# Mutations in a minibinder against a Natrarchaeobius protein

The target was a pyridoxamine 5'-phosphate oxidase family protein from Natrarchaeobius.

Target sequence: MSNTVASVSGVDMPEDEIDSFLEKTGIGTLSFGTEDGGYAVPMSFGFDRDNQRCLFQFVSDDDSTKEAHLERSNRVTLTVYEWSEVDDWRSVVLRGSLDELPDDELYDAADTFSDYAVPVSLSIFEKKATELDFSWYTLDVRSKSGRWAKPIETDG

Starting binder sequence: MRRITREARRRLVDLIYGLRDDEENYEEYIEELREIISKYLPDELADLFIQELEEINRMRFGRFTREDARKLISFLIYLILYNEDAYAYSRR

Modelled complex:
Amino acid sequence: MSNTVASVSGVDMPEDEIDSFLEKTGIGTLSFGTEDGGYAVPMSFGFDRDNQRCLFQFVSDDDSTKEAHLERSNRVTLTVYEWSEVDDWRSVVLRGSLDELPDDELYDAADTFSDYAVPVSLSIFEKKATELDFSWYTLDVRSKSGRWAKPIETDG
Amino acid sequence: MRRITREARRRLVDLIYGLRDDEENYEEYIEELREIISKYLPDELADLFIQELEEINRMRFGRFTREDARKLISFLIYLILYNEDAYAYSRR
């Protein structure tokens, strides 16, 4: 078989490359999973390398789905990937606990989120602040793994 | 420049929390808050934020809850982030 289906497994990324990738990306897929199945949503995030956590700002005008999942379990997965070609891709998976940010950490969390997150929501311009719910969450990373493509020998 | 300094951001947070229990200094807090955010937001967005803040304060008769303050802080951080230089190409 000449197609490289096994290339999706790639090779392990060094930890500092995982952290650098997380610092650069600013958006990923946050997944909630229990016995009822999975729920996954794209989210902006900032990676705090020193504390090994991700900062999220949740913005919703009526988002009880995320809250319902968190009441059952705060264990979540964040997936971040970049794919260009069969020999140029990377994929990182983080697992950990998602918890609401304590008030006394807002300054540092705001710094990290402001520095690194990719802002993707435009809903704020359609609604008043009183119509939106904002909450801050941290994902404390318990484990992370990354894989990236093995360079293909170049013959042309 | 798209980046708010840590010092300025932290001052904004302090000002919004300070509105909770200090009716006598309300106008001074608003004046300083507006002065700082004008460096990071277009006037239209700065005015929008102040209008939202004043509406909440009026509904609370000058006594913001902790959650009100946290909501306003979150809204402000989002406005500043969205108005980053990365999106400046499409601005007016």

Nothing was measured in the laboratory: every structure and every effect described here was a computed prediction.

## Helix 1 and the charged contacts

The first step made the binder mutations R10->I, E52->V and R66->V. R10 had lain against target Y107 and paired with D108, E52 had contacted target K128 and the A129 backbone, and R66 had grazed target D103. The modelled interaction got weaker, so the starting design remained the incumbent. No reliable pose emerged, leaving the loss of polar contacts as only a possible cause.

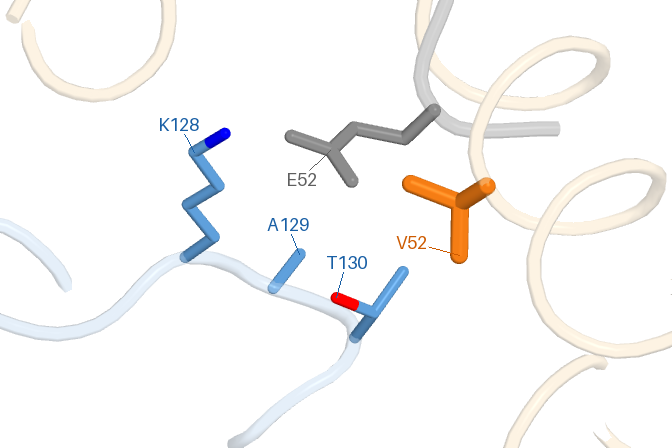
Binder E52->V is shown with the old side chain in gray, the new one in orange, and target K128, A129 and T130 in blue. Throughout, dashed lines are the polar contacts of just the one model drawn; some don't hold up in repeat predictions, and the text doesn't count them.

R3->E reversed the charge of a binder loop residue that had only brushed target D115. Predicted stability was essentially unchanged, and the mutation was not kept. E3 found no lasting partner, consistent with a peripheral position.

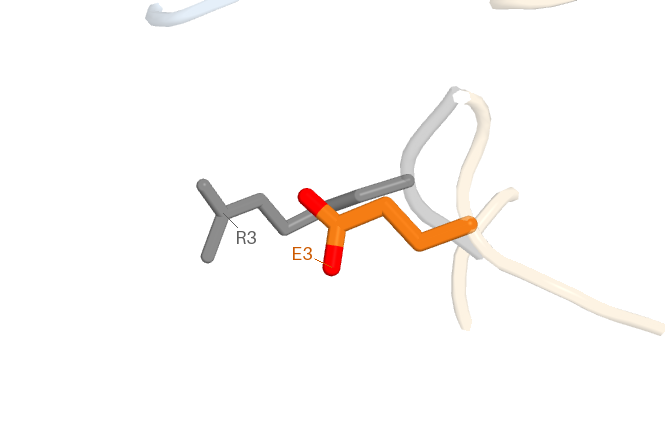
R3->E is shown with the old binder laid onto the new pose and no target residue near enough to draw.

Y17->R replaced a helix 1 tyrosine in marginal contact with target L106. It was predicted to stabilize the complex greatly and gave a new incumbent. R17 lay against target Y107 and the binder shifted, bringing its R70 onto target L106 and its I77 onto target F113. Arginine can stack on an aromatic ring and complements this acidic target helix, which may have favored the new seating.

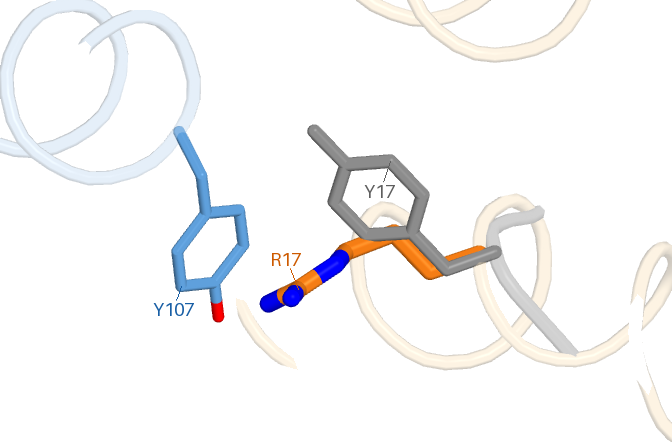
Y17->R is shown beside target Y107, with the old binder laid onto the new pose.

Next came R6->E, at a helix 1 residue that now formed a salt bridge with target D115. The modelled interaction became much weaker, and R6 stayed. The variant could not be placed reliably, but turning an ion pair into two neighboring acids probably caused repulsion.

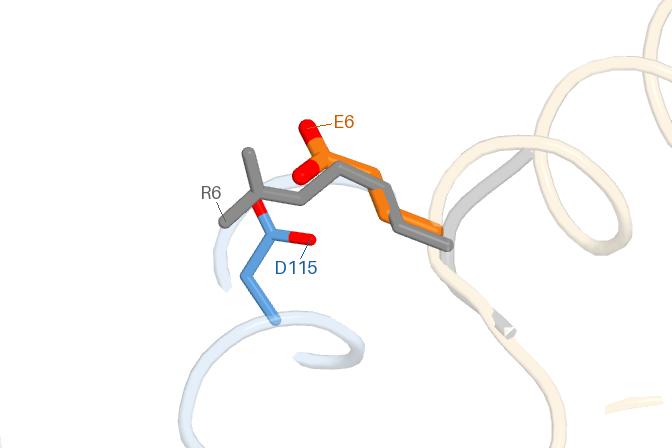
R6->E is shown near target D115, with the variant laid onto the earlier design's pose.

## Helices 1 and 4 around target Y107 and F134

R6->S, R10->Y, R17->F and L81->F were made together. The three arginines had contacted target D115, D111 and Y107, respectively, and L81 in helix 4 had touched target F113 and P119. A large destabilization was predicted, and the set was dropped. In a shifted pose, S6 hydrogen-bonded to target D111, Y10 and F17 met Y107, and F81 additionally reached S44, A117 and V118. The wider packing apparently could not offset losing three positive charges beside an acidic surface.

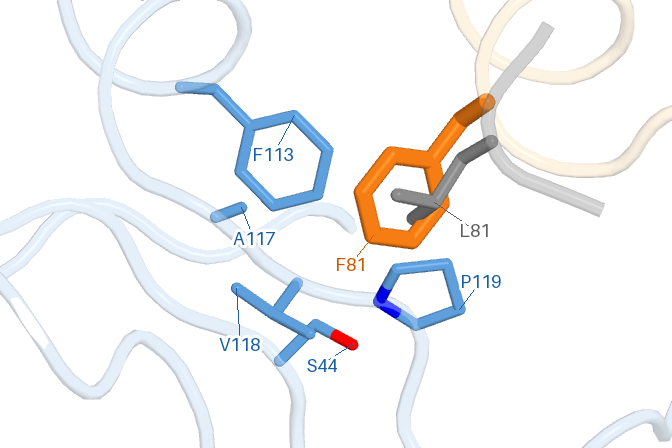
L81->F is shown among target S44, F113, A117, V118 and P119.

The following step combined L48->E in helix 3 with I73->V and F75->Y in helix 4. Of the old residues, only F75 had steady partners, target A129 and F134. The modelled interaction got stronger, and all three were carried forward. V73 now touched target Y107, Y75 kept the old ring's contacts, and E48 had no steady partner. The valine contact may have helped, although its effect was not isolated.

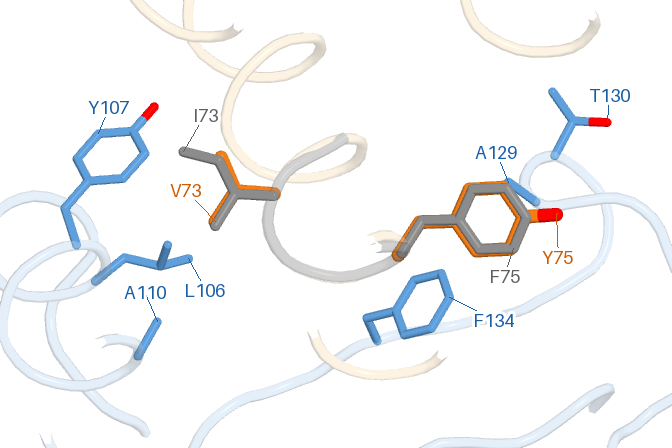
F75->Y and I73->V are shown with target L106, Y107, A110, A129, T130 and F134.

R9->K, R10->H and V13->I in helix 1 accompanied Y82->K in helix 4. On the target, R9 had contacted D111, S114 and D115, while R10 had paired with D111, V13 had touched Y107, and Y82 had touched I124. This set was predicted to stabilize the complex and joined the incumbent. As the pose shifted, K9 and K82 hydrogen-bonded to the target backbone at S114 and F125, respectively, H10 bonded to D115, and I13 spread across Y107, A110 and D111. Binder E48 also engaged target K128 and A129. Fuller packing and new hydrogen bonds plausibly outweighed the lost salt bridges.

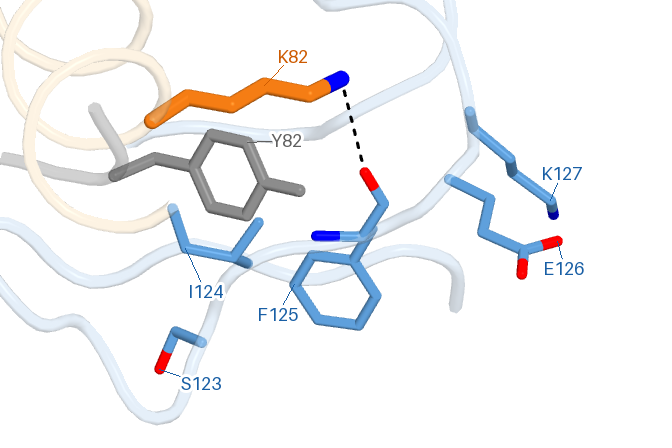
Y82->K is shown beside target S123, I124, F125, E126 and K127.

I16->Y, R17->Y, R66->K and Y78->F followed. I16 had grazed target Y107, R17 had rested on it, and R66 had touched target D103. Y78 in helix 4 had sat among target V59, I124, A129, L132 and F134, hydrogen-bonding to the F125 backbone. The modelled interaction weakened sharply, and the incumbent stood. No dependable pose was obtained. Undoing the favorable arginine at position 17 was a likely contributor, perhaps along with losing the Y78 hydroxyl.

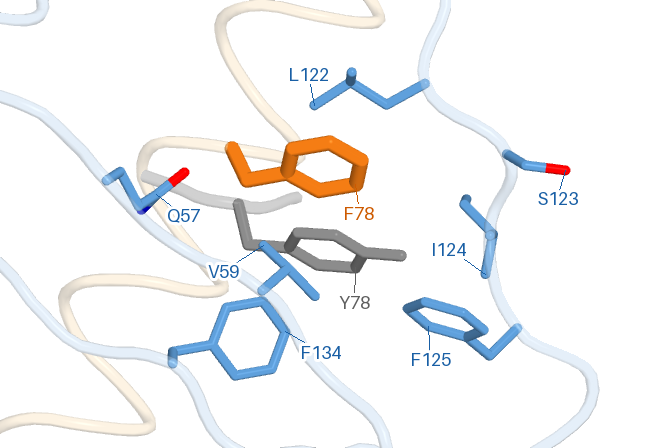
Y78->F is shown with target Q57, V59, L122, S123, I124, F125 and F134.

## Helix 4 against the target's strands and loop

I77->V and D85->E altered helix 4, where I77 had touched target A110, F113 and W136, and D85 had touched target P119, V120 and I124. The pair strengthened the modelled interaction and was retained. V77 kept F113 and W136, E85 hydrogen-bonded to target S121, and binder E52 and L81 gained target T130 and A117, respectively. The smaller valine may have eased packing, or the longer acid may have fitted the loop better.

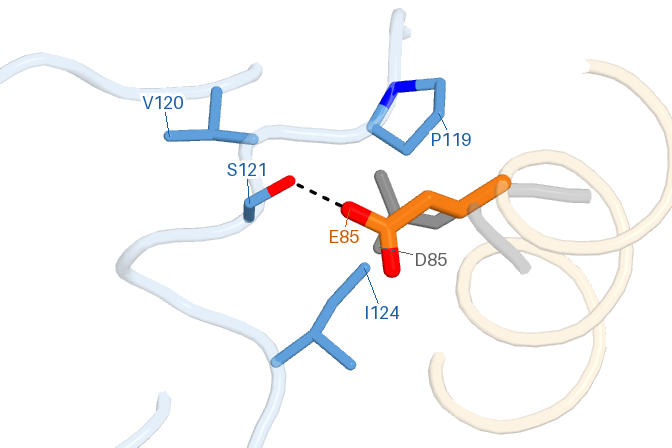
D85->E is shown against target P119, V120, S121 and I124.

Another step introduced E48->P, S74->A and Y78->E. E48 had contacted target K128 and A129, S74 had touched target F134 and hydrogen-bonded to Q57 and W136, and Y78 had filled the pocket around target V59. These mutations were predicted to destabilize the complex severely and were discarded. P48 lost steady contact, A74 packed without the hydrogen bonds, and E78 bonded to target Q57 but gave up most of the ring's packing. A charge in a nonpolar pocket and a proline in a helix were both plausible costs.

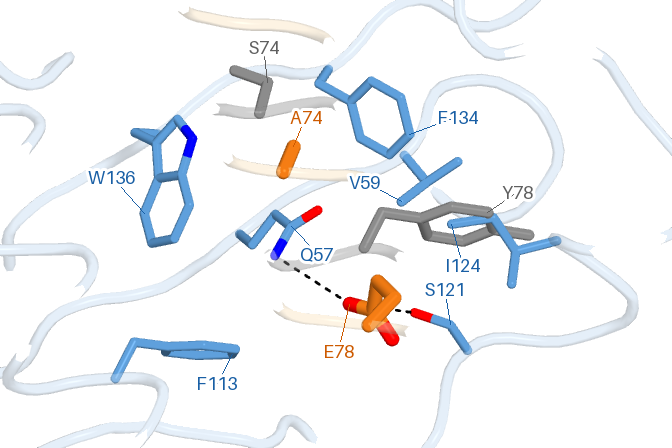
Y78->E and S74->A are shown with target Q57, V59, F113, S121, I124, F134 and W136.

H10->N, R17->I, E52->L and Y78->V came next. H10 had contacted target D111 and D115, R17 target Y107, E52 target T130, and Y78 its pocket. The result was a much weaker modelled interaction, so none was kept. I17 still met Y107 and L52 touched target A129, but N10 only skimmed D111 and V78 retained just F134. Valine was probably too small for the pocket, though the other mutations may have shared the cost.

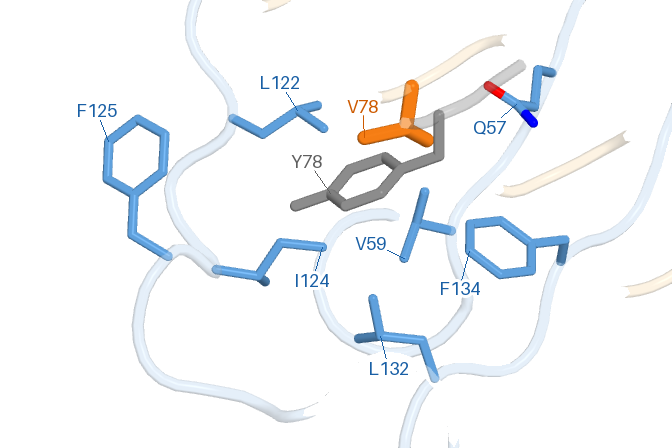
Y78->V is shown with target Q57, V59, L122, I124, F125, L132 and F134.

R70->E, V73->L and L81->A all lay in helix 4. R70 had paired with target D103 and touched L106, V73 had met target L106 and Y107, and L81 had covered target F113, A117 and P119. Predicted stability fell steeply, leaving the incumbent in place. L73 added target A110, but E70 sat close to the like-charged D103 and A81 kept only P119. Repulsion and lost hydrophobic contact were the likely causes.

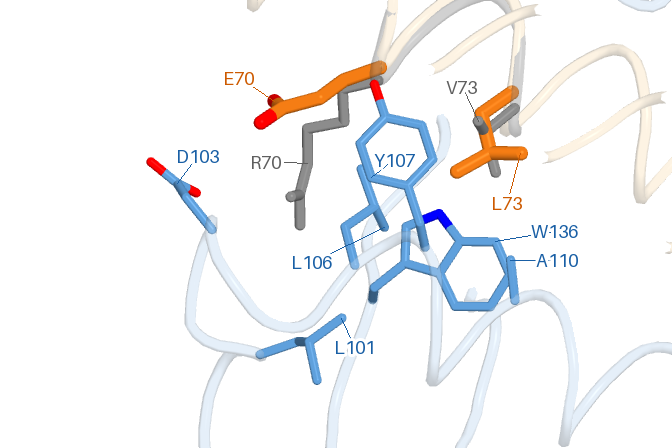
R70->E and V73->L are shown with target L101, D103, L106, Y107, A110 and W136.

E85->A alone shortened a side chain that had touched target P119 and I124 and hydrogen-bonded to S121. The modelled interaction held about level, and the incumbent kept E85. A85 reached only P119, suggesting that the S121 bond contributed little and was unlikely to explain the earlier gain.

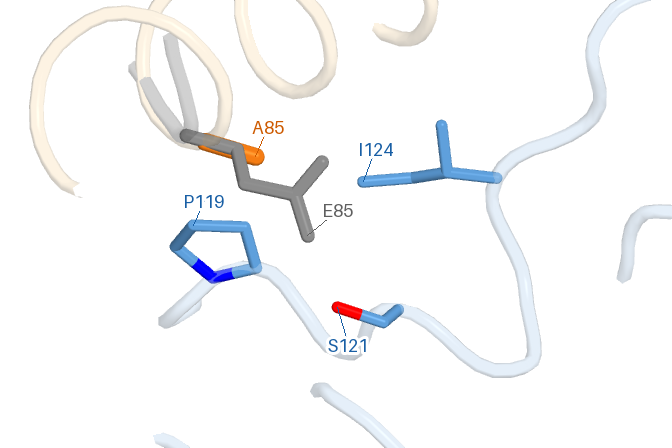
E85->A is shown beside target P119, S121 and I124.

S74->K was then paired with E85->Q. S74 had contacted target Q57, F134 and W136, and E85 the loop around target S121. The pair was predicted to destabilize the complex greatly and was rejected. K74 added target L106 but lacked the W136 hydrogen bond, Q85 kept only P119, and binder E48, E52 and R66 lost packing as the pose moved. Because position 85 had tolerated alanine, a long, charged lysine crowding the serine's site was the likelier cause.

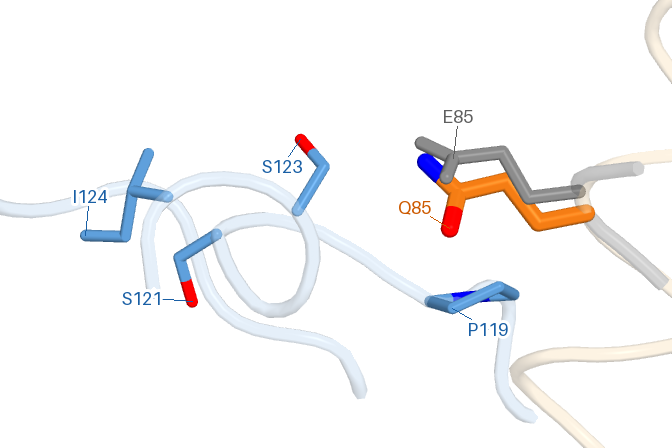
E85->Q is shown with target P119, S121, S123 and I124.

## The aromatic residues of helix 4 and the face of helix 1

I13->R, Y78->F, K82->R and E85->R formed the next step. I13 had covered target Y107, A110 and D111, Y78 and K82 had both bonded to the target F125 backbone, and E85 to target S121. The modelled interaction got far weaker, and the set was abandoned. R13 paired with D111 but lost A110, F78 stayed in the pocket without its hydrogen bond, and R82 and R85 still bonded to the loop. The contacts did not clearly explain so large a loss.

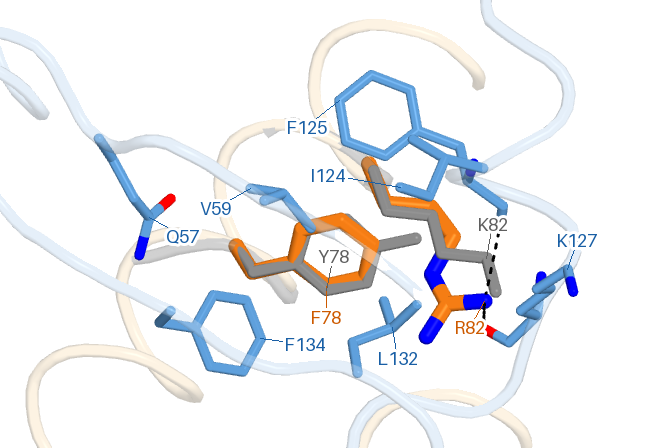
Y78->F and K82->R are shown with target Q57, V59, I124, F125, K127, L132 and F134.

Y75->A removed a ring that had rested on target A129, T130 and F134. It was predicted to leave stability about the same and was not adopted. A75 kept only A129, while contacts elsewhere rearranged, including a new salt bridge from binder R66 to target D103. The ring appeared dispensable, possibly because other contacts compensated.

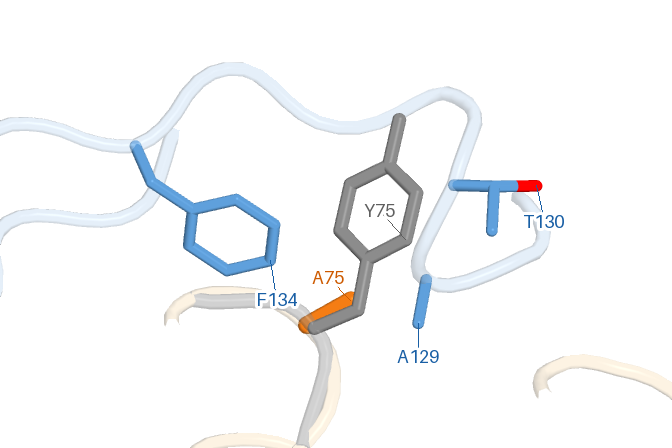
Y75->A is shown beside target A129, T130 and F134.

R6->M, I13->Y, R17->Q and Y78->F were tried together. R6 had paired with target D115, I13 and R17 had shared target Y107, and Y78 had bonded to the target F125 backbone. A large predicted destabilization ruled the set out. M6 touched D115 without a salt bridge, Y13 left Y107 and hydrogen-bonded to target S114, Q17 stayed on Y107, and F78 packed without its hydrogen bond. Losing two positive charges and the Y78 hydroxyl may each have mattered.

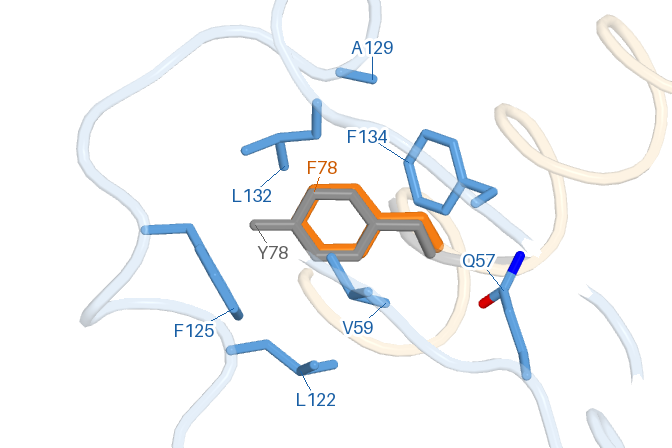
Y78->F is shown among target Q57, V59, L122, F125, A129, L132 and F134.

K9->Y and I13->A were combined with A69->M in helix 4. K9 had bonded to the target S114 backbone, I13 had spanned target Y107, A110 and D111, and A69 had brushed target L106 and Y107. The modelled interaction weakened greatly, and the incumbent remained. Y9 lay on A110 and D111, A13 kept only Y107, and M69 scarcely reached it. Binder R6 and H10 also lost contacts with target D115, suggesting that helix 1 was less well seated.

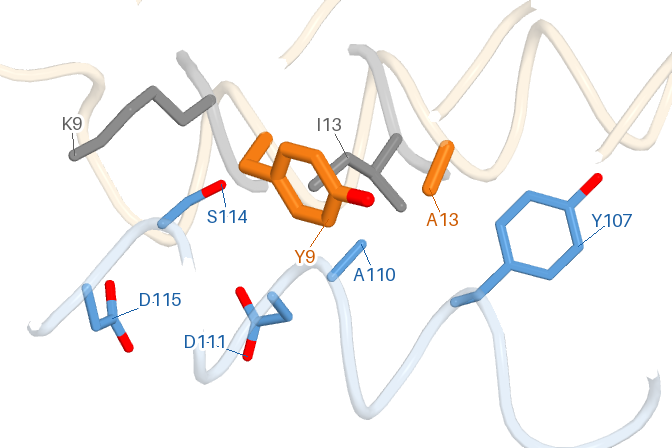
K9->Y and I13->A are shown with target Y107, A110, D111, S114 and D115.

## The whole interface

The best design carried R9->K, R10->H, V13->I, Y17->R, L48->E, I73->V, F75->Y, I77->V, Y82->K and D85->E. Its modelled interaction was much stronger than that of the starting binder, and its interface was predicted with confidence.

Final binder sequence: MRRITREAKHRLIDLIRGLRDDEENYEEYIEELREIISKYLPDELADEFIQELEEINRMRFGRFTREDARKLVSYLVYLILKNEEAYAYSRR

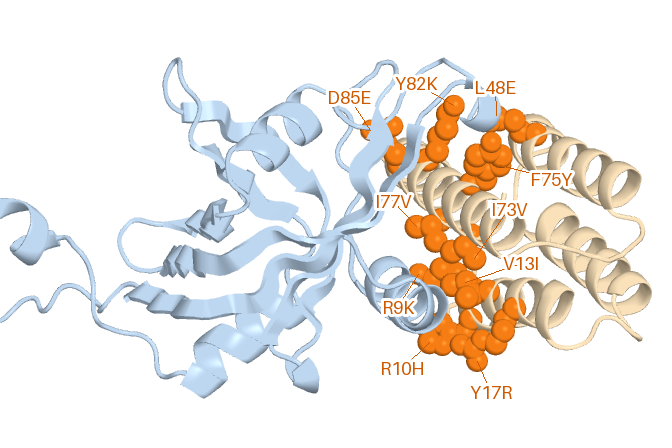
The final complex is shown with the target in pale blue, the binder in pale orange, and side chains that differ from the start as orange spheres.

Along the target's acidic helix, the predictions favored positive binder residues: R6 opposite D115, R17 on Y107 and R70 opposite D103. Single mutations supported the first two, whereas the other preferences were inferred from combined mutations. On the same surface, the favored design placed hydrophobic I13 and V73 against target Y107, with K9 and H10 supplying hydrogen bonds.

In binder helix 4, the predictions favored a small, polar S74 beside target W136, aliphatic V77 and L81 against target F113, and Y78 in the nonpolar pocket, bonded along with K82 to the target F125 backbone. Every variant lacking Y78 had a much weaker modelled interaction, although none changed it alone. Binder positions 75 and 85 tolerated alanine, and position 3 tolerated glutamate. The predictions argued against acids at binder positions 6 and 70, a long charged residue at 74, and smaller side chains at 13, 78 and 81.